The target is bacterial peptidyl-tRNA hydrolase.

Target sequence: MDVETHDSTPGVKQVIIVNNALKLPKGKLAAQVAHAAVAAFLEADEPVQRDWLADGMPKIVLKADDEEKLLALEALAQAQAIPAYLVADAGKTVLAEGTITCLGLGPAVEDALDALTGDLKLL

Starting binder: DDDEDELESFILILLDILAEFIDNEDEFEAAASFILDAFAEFLRNDGGDFREFRDEFFDEFDDFLDDFDWDDQ

Co-folded model of the target and the binder:
Amino acid sequence: MDVETHDSTPGVKQVIIVNNALKLPKGKLAAQVAHAAVAAFLEADEPVQRDWLADGMPKIVLKADDEEKLLALEALAQAQAIPAYLVADAGKTVLAEGTITCLGLGPAVEDALDALTGDLKLL
Amino acid sequence: DDDEDELESFILILLDILAEFIDNEDEFEAAASFILDAFAEFLRNDGGDFREFRDEFFDEFDDFLDDFDWDDQ
């Protein structure tokens, strides 16, 4: 029997979703992903924050085809009270000001995040 | 000391993310120093508004990382 048969503690994770249409340079991508992760973390309840940190900050970076997908996911996450933070570019690069670059979701219960993001591919 | 706990979490999350993107040891140490210097400055200014600090930090960090040699990462 190699299946965990007990639902003793729900795991938490964070999902960061990048707007893959933008093809961000790696440095910009790193900064935007980090921004989304920190800002979404700050929106989570303290017990969830503590559990996530204690678990080693499990996170997954996914990609979405465009900004519209990120906006839809933010709305769905907010409807479920899942921490969500959209990162927008400040207009200092070739991107237009206010361009949505990525979305941070969670930390939150893994099953809830999987339901929202299970159709997206790893970055 | 709640502000110090949030700053520690901020550092840990940043470093964890950056470890996925930065393979060059010298550039990783430079990024870590940039982060720690920003924290020291924030603490010297008696903390202030952490969300405002976060937003200002990432504006500067974006520019800082642009100078890295990403072709070698």

Every structure and every effect on binding described here is a computational prediction, not a measurement.

Problem: What happens when the starting binder, our parent, takes I17L in helix 1 and F58Q in helix 3?

Solution: Predicted affinity falls sharply. Binder Ile17 lies against target Val33, Ala34, Ala37 and Lys59, and binder Phe58 against target Ala34, His35 and Val38. Reshaping one side chain and making the other polar may spoil the fit to this largely nonpolar surface, but the mutant cannot be placed reliably. The parent stays.

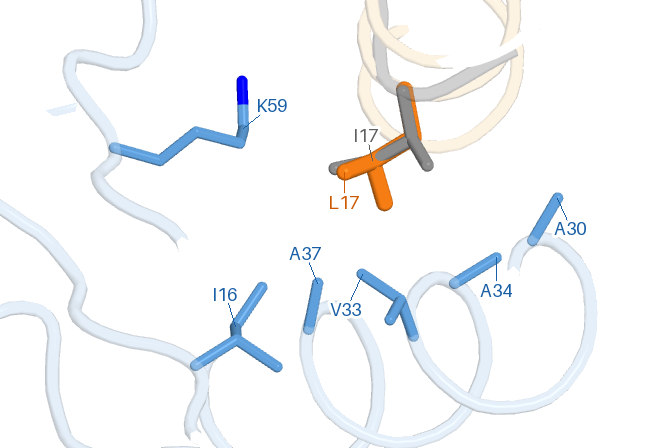
I17L near target Val33, Ala34, Ala37 and Lys59, with the old side chain gray, the new one orange and target residues blue. Dashes in these pictures mark polar contacts in a single prediction; a bond that most other predictions lack is treated as absent in the text.

Problem: How does the parent respond to I13P in helix 1 and W70M in the tail?

Solution: Predicted affinity drops steeply, and neither mutation is kept. Binder Ile13 touches target Ala37, Val38, Phe41 and Trp52; proline reaches only the aromatic pair and may also strain the helix. Binder Met70 gives up the tryptophan's contacts with target Lys26 and Gly27. Either loss could be responsible.

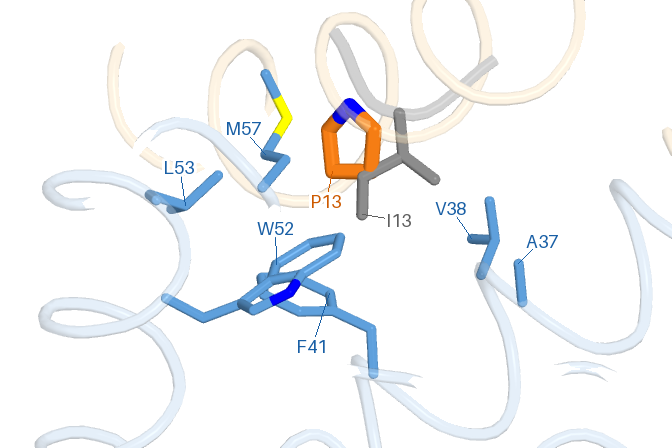
I13P beside target Ala37, Val38, Phe41 and Trp52.

Problem: What if helix 3 carries F58V and D62W?

Solution: The result is a large fall in predicted affinity, so the parent stands. Binder Asp62 forms a salt bridge with target Lys28. The tryptophan instead settles on target Ala34, His35 and Val38, taking the place of binder Phe58, while Val58 finds no lasting partner. Contacts earlier in helix 3 vanish too, suggesting that the helix shifts.

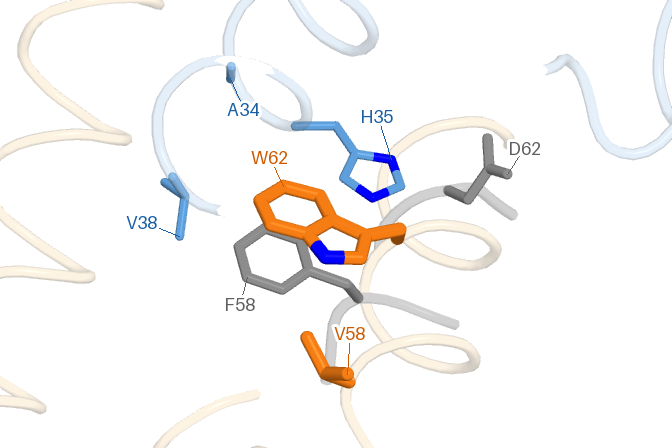
D62W and F58V by target Ala34, His35 and Val38, with the old binder laid onto the new pose.

Problem: What do F58L and D63E do in the same helix?

Solution: Predicted affinity falls, and the pair is dropped. Binder Leu58 retains target His35 but loses Ala34 and Val38, while the longer binder Glu63 reaches target Lys92. The smaller side chain at 58 may cover the surface less well, though contacts also rearrange elsewhere.

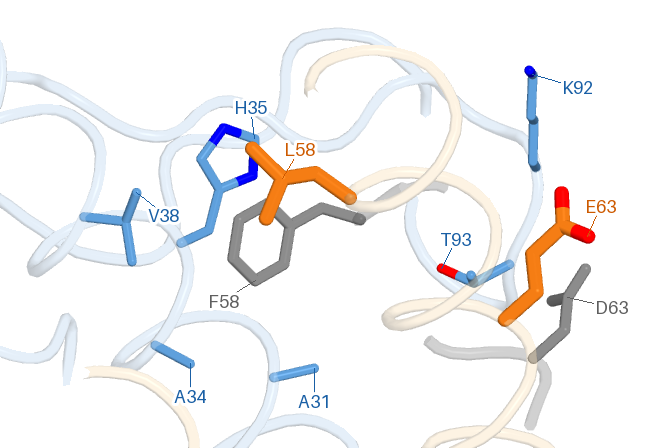
F58L and D63E with target Ala34, His35, Val38 and Lys92.

Problem: How does a mutant with I17V in helix 1 and D66T in helix 3 fare?

Solution: Predicted affinity rises, and this mutant becomes the parent. Binder Val17, branched like isoleucine but a carbon smaller, keeps target Val33, Ala34 and Lys59 while releasing Ala37. Binder Thr66 meets target Thr93, whereas aspartate has no stable partner. The binder also gains a salt bridge from Glu27 to target Lys26 and a hydrogen bond from Asp62 to target Gln32. Either mutation may help it seat better.

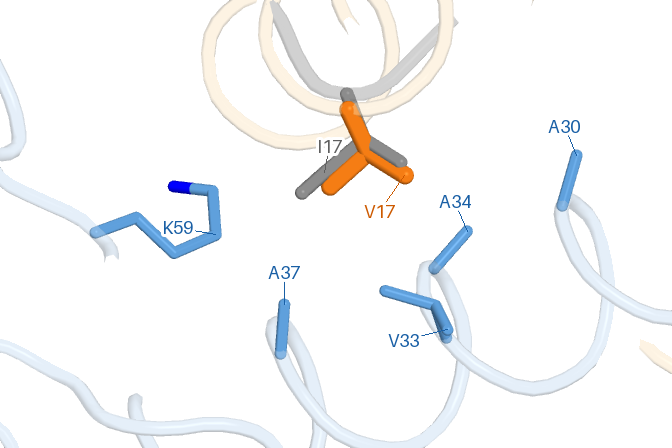
I17V among target Val33, Ala34, Ala37 and Lys59.

Problem: What follows from combining I13E, D16W, F58Y and L65H?

Solution: Predicted affinity plunges, leaving the parent in place. No dependable pose emerges, so only the old contacts offer clues. Binder Glu13 brings charge to a nonpolar patch, and Trp16 cannot form the aspartate's salt bridge to target Lys59. Binder Tyr58 adds a hydroxyl, and His65 puts a polar ring where leucine meets target Gly27, Ala30 and Ala31.

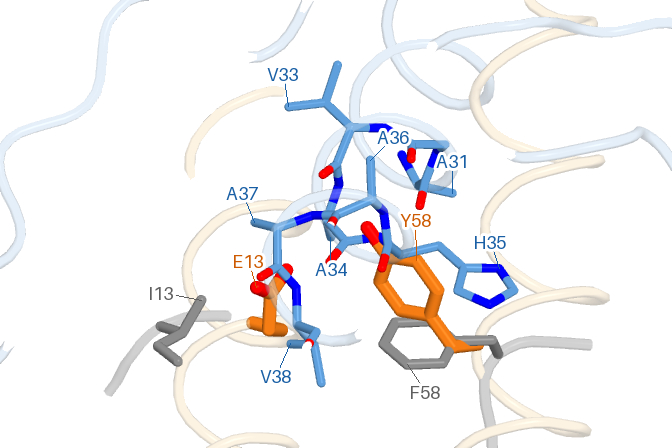
I13E and F58Y near target Ala34, His35, Ala37 and Val38, with the mutant laid onto the parent's pose.

Problem: What is the effect of E20Q in helix 1 together with D63E?

Solution: Predicted affinity holds about level, and neither is adopted. Binder position 20 only grazes the target, whether charged or neutral. Binder Glu63 now rests against target Lys92 and Thr93, and binder Asp62 hydrogen-bonds to that threonine, yet the added contacts bring no clear benefit.

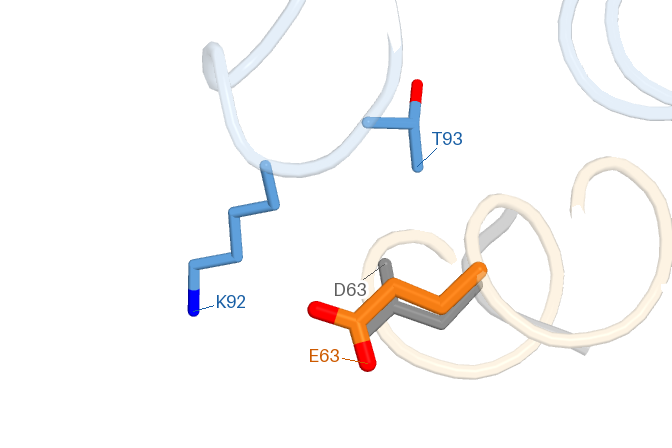
D63E beside target Lys92 and Thr93.

Problem: And if D63E comes with D1S, at the binder's amino terminus?

Solution: Predicted affinity rises, and both mutations enter the parent. Binder Glu63 and Asp62 gain the same contacts as in the previous mutant, while position 1 has no regular partner before or after. The contacts do not explain why this pairing does better.

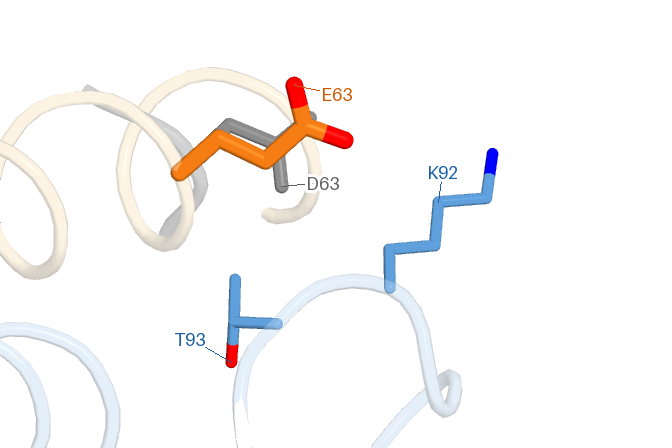
D63E at the target loop bearing Lys92 and Thr93.

Problem: What comes of L12N in helix 1 and E63R in helix 3?

Solution: There is little change in predicted affinity, so the parent is retained. Binder Asn12 touches target Met57 as leucine does. Binder Arg63 leaves target Lys92 and Thr93, perhaps repelled by the lysine. New contacts from binder Ser9 to target Leu53 and binder Ile13 to target Met57 may compensate, or the lost ones may matter little.

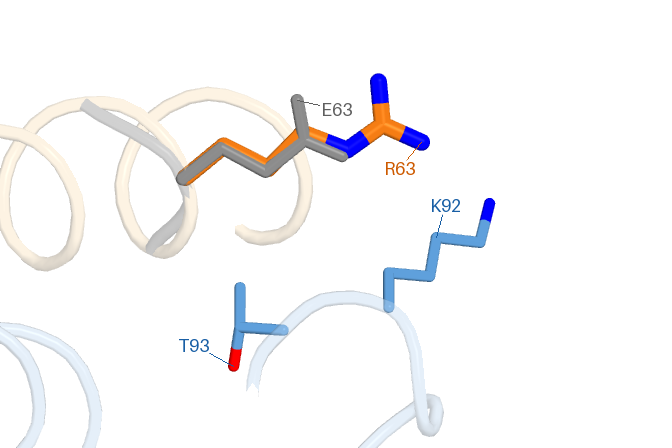
E63R near target Lys92 and Thr93.

Problem: How do V17W, D59F, L65T and T66S act together?

Solution: Predicted affinity falls a long way, and all are discarded. Binder Trp17 reaches target Gln14, Ile16 and Val61, but its bulk may displace its neighbours. Binder Phe59 forfeits the aspartate's salt bridge to target Lys92, and binder Thr65 only skims target Gly27 and Ala31. Binder Ser66 still meets target Thr93. The new contacts apparently fail to repay the losses.

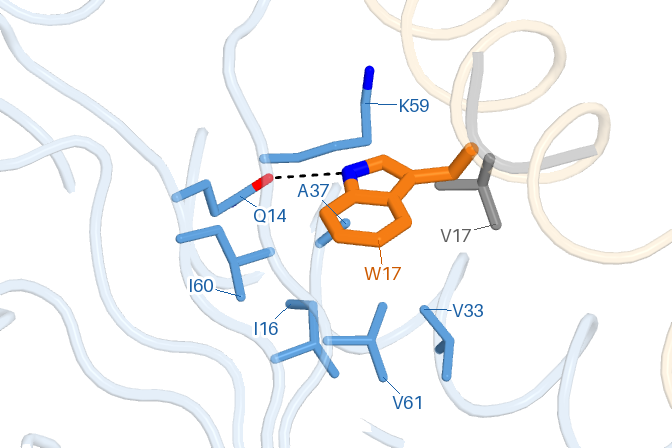
V17W among target Gln14, Ile16, Val33, Ala37, Lys59 and Val61.

Problem: Where do F21L in helix 1 and D72I in the tail lead?

Solution: They lower predicted affinity and are not carried forward. Binder Phe21 spans target Leu29, Ala30 and Val33, and the smaller leucine misses Leu29. Binder Asp72 only brushes target Lys26, so the lost ring seems the likelier cause, though it is not tested alone.

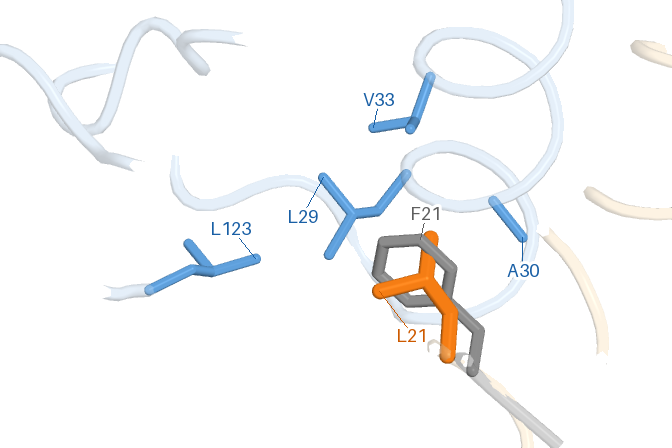
F21L with target Leu29, Ala30, Val33 and Leu123.

Problem: What happens when F58L is paired with F61Y, a turn further along helix 3?

Solution: Predicted affinity is about unchanged, and the parent is kept. Binder Leu58 holds target His35 but loses Val38, and binder Tyr61 loosens the contact with target Ala31. Gains from binder Phe21 to target Leu123 and binder Ile22 to target Lys26 may offset this. Leucine at 58 thus appears tolerable in some settings.

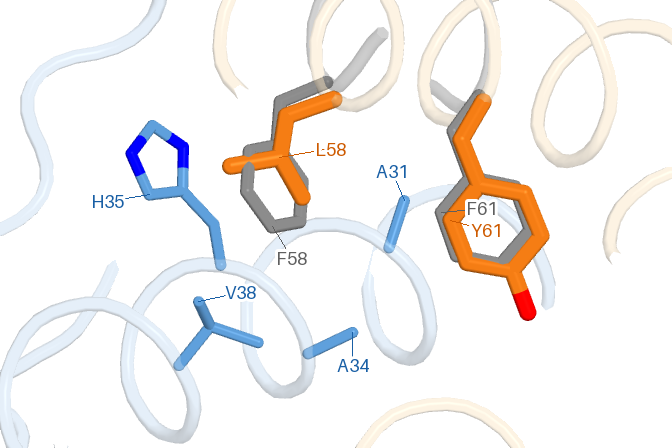
F58L and F61Y facing target Ala31, Ala34, His35 and Val38.

Problem: What about D23G, in the loop after helix 1, with L65M?

Solution: Predicted affinity hardly moves, and the parent stays. Binder position 23 has no settled contact in either form. Binder Met65 keeps target Gly27 and Ala31 but loses Ala30; being flexible and nonpolar, it seems a fair substitute for leucine.

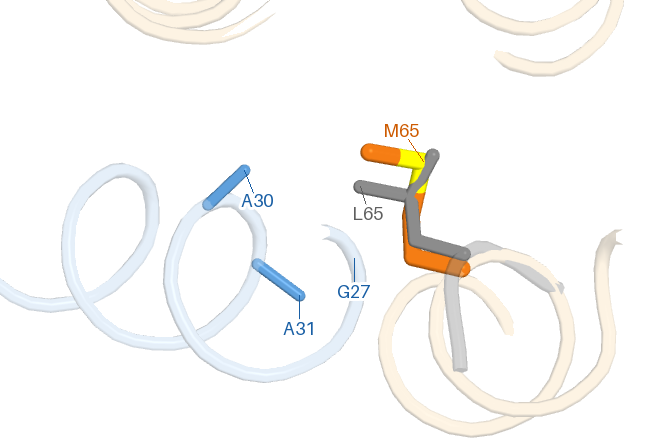
L65M against target Gly27, Ala30 and Ala31.

Problem: What results from I13N together with R54S, F61Y and D62E?

Solution: Predicted affinity falls far below that of the parent, which is retained. The mutant's placement is uncertain. Binder Asn13 would put a polar group on the nonpolar patch, and the short Ser54 may miss target Leu42. Binder Tyr61 adds a hydroxyl near target Ala31, while binder Glu62 may be too long to preserve the bonds to target Lys28, Gln32 and Thr93.

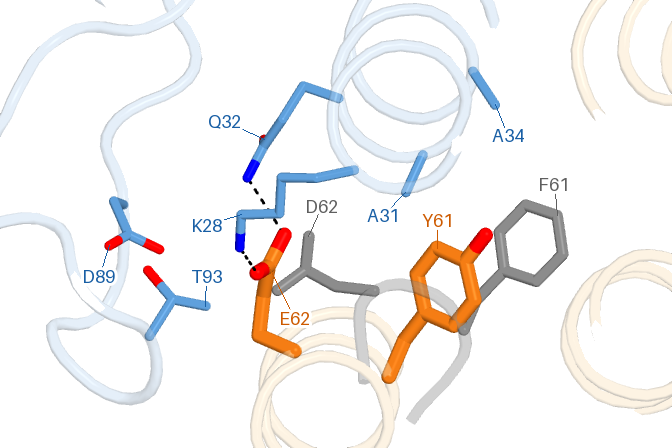
D62E and F61Y near target Lys28, Ala31, Gln32 and Thr93.

Problem: How does helix 3 take E63F and L65F?

Solution: Predicted affinity falls heavily, and the mutant is set aside. Binder Phe63 loses target Lys92 and Thr93, while binder Phe65 touches target Gly27 and Ala31 without Ala30. Earlier mutants tolerate similar losses, so contacts alone do not explain the drop. A rigid ring at 65 may fit poorly so close to the target's backbone.

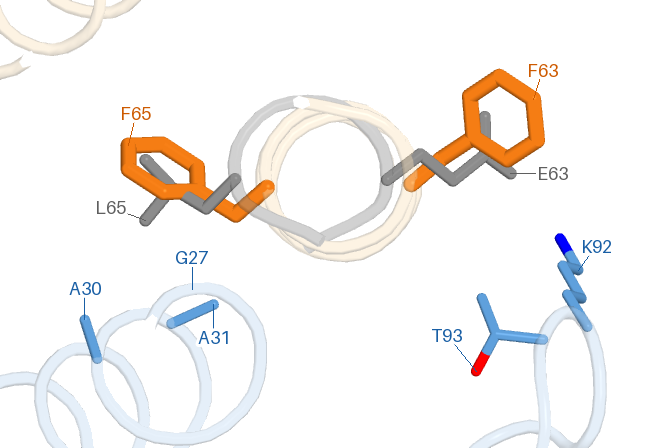
L65F and E63F with target Gly27, Ala30, Ala31, Lys92 and Thr93.

Problem: What does L65M do alongside D37N in helix 2?

Solution: The pair leaves predicted affinity much the same and is not adopted. Binder position 37 has no consistent target partner either way. Binder Met65 again rests on target Gly27 and Ala31, supporting the idea that methionine fits here without offering an advantage.

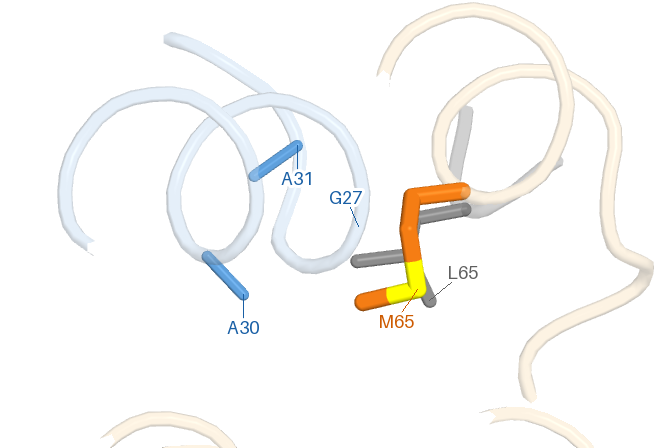
L65M beside target Gly27, Ala30 and Ala31.

Problem: What happens with D5F, F10A and L12R in helix 1, plus R54L in helix 3?

Solution: Predicted affinity rises, making this the parent. Binder Asp5 has no lasting contact, but Phe5 lies against target Phe41, Gln49, Arg50 and Leu53. Binder Arg12 keeps target Met57, while binder Ala10 and Leu54 make only glancing contact and binder Arg51 picks up target Leu42. The new ring plausibly extends the nonpolar interface, although its contribution is not isolated.

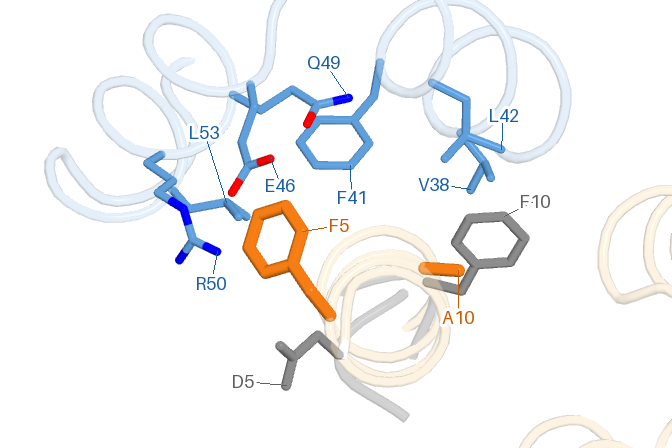
D5F and F10A near target Val38, Phe41, Gln49, Arg50 and Leu53.

Problem: How does this parent respond to D2E in helix 1 and E63R?

Solution: Predicted affinity stays roughly constant, and neither mutation is kept. Binder Glu2 escapes the aspartate's closeness to the negative target Glu46, but binder Arg63 brings positive charge near target Lys92. One repulsion may replace another, or both may be minor.

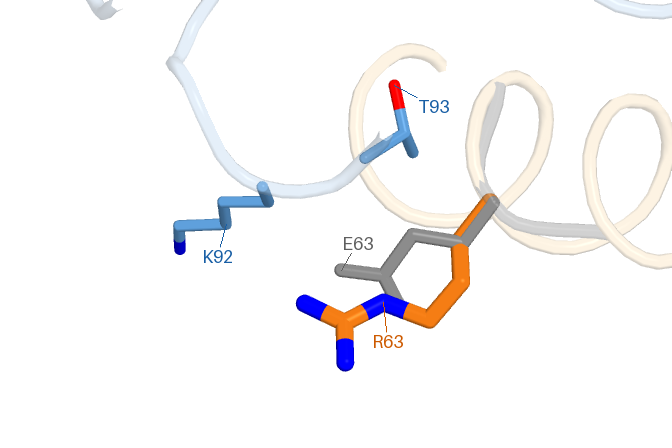
E63R next to target Lys92 and Thr93.

The best design overall carries D1S, D5F, F10A, L12R, I17V, R54L, D63E and D66T. Its interface is modelled with confidence, and its predicted affinity is far above that of the start.

Final binder: SDDEFELESAIRILLDVLAEFIDNEDEFEAAASFILDAFAEFLRNDGGDFREFLDEFFDEFDEFLTDFDWDDQ

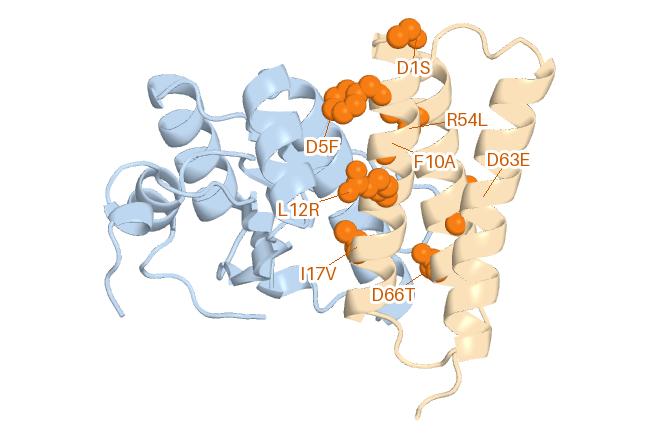
The final complex, with the target pale blue, the binder pale orange and side chains that differ from the start as orange spheres.

The predictions favor nonpolar coverage of the target helix running through Ala30, Ala34, Val38 and Phe41. On binder helix 1, that means a ring at 5, isoleucine at 13, a compact valine at 17 and phenylalanine at 21. On helix 3, it means phenylalanine at 58 and 61, and leucine or methionine at 65. Around this core, the favored binder pairs Asp16, Glu27, Asp59 and Asp62 with target Lys59, Lys26, Lys92 and Lys28 respectively, and sets its Thr66 against target Thr93. Binder positions 12 and 63 accept more varied side chains.

Because the mutations come in groups, the cautions are inferences too. The predictions argue against proline or polar groups at binder position 13, great bulk at 17, small or polar residues at 58, rings or short polar side chains at 65, and giving up the acids that form salt bridges with the target's lysines.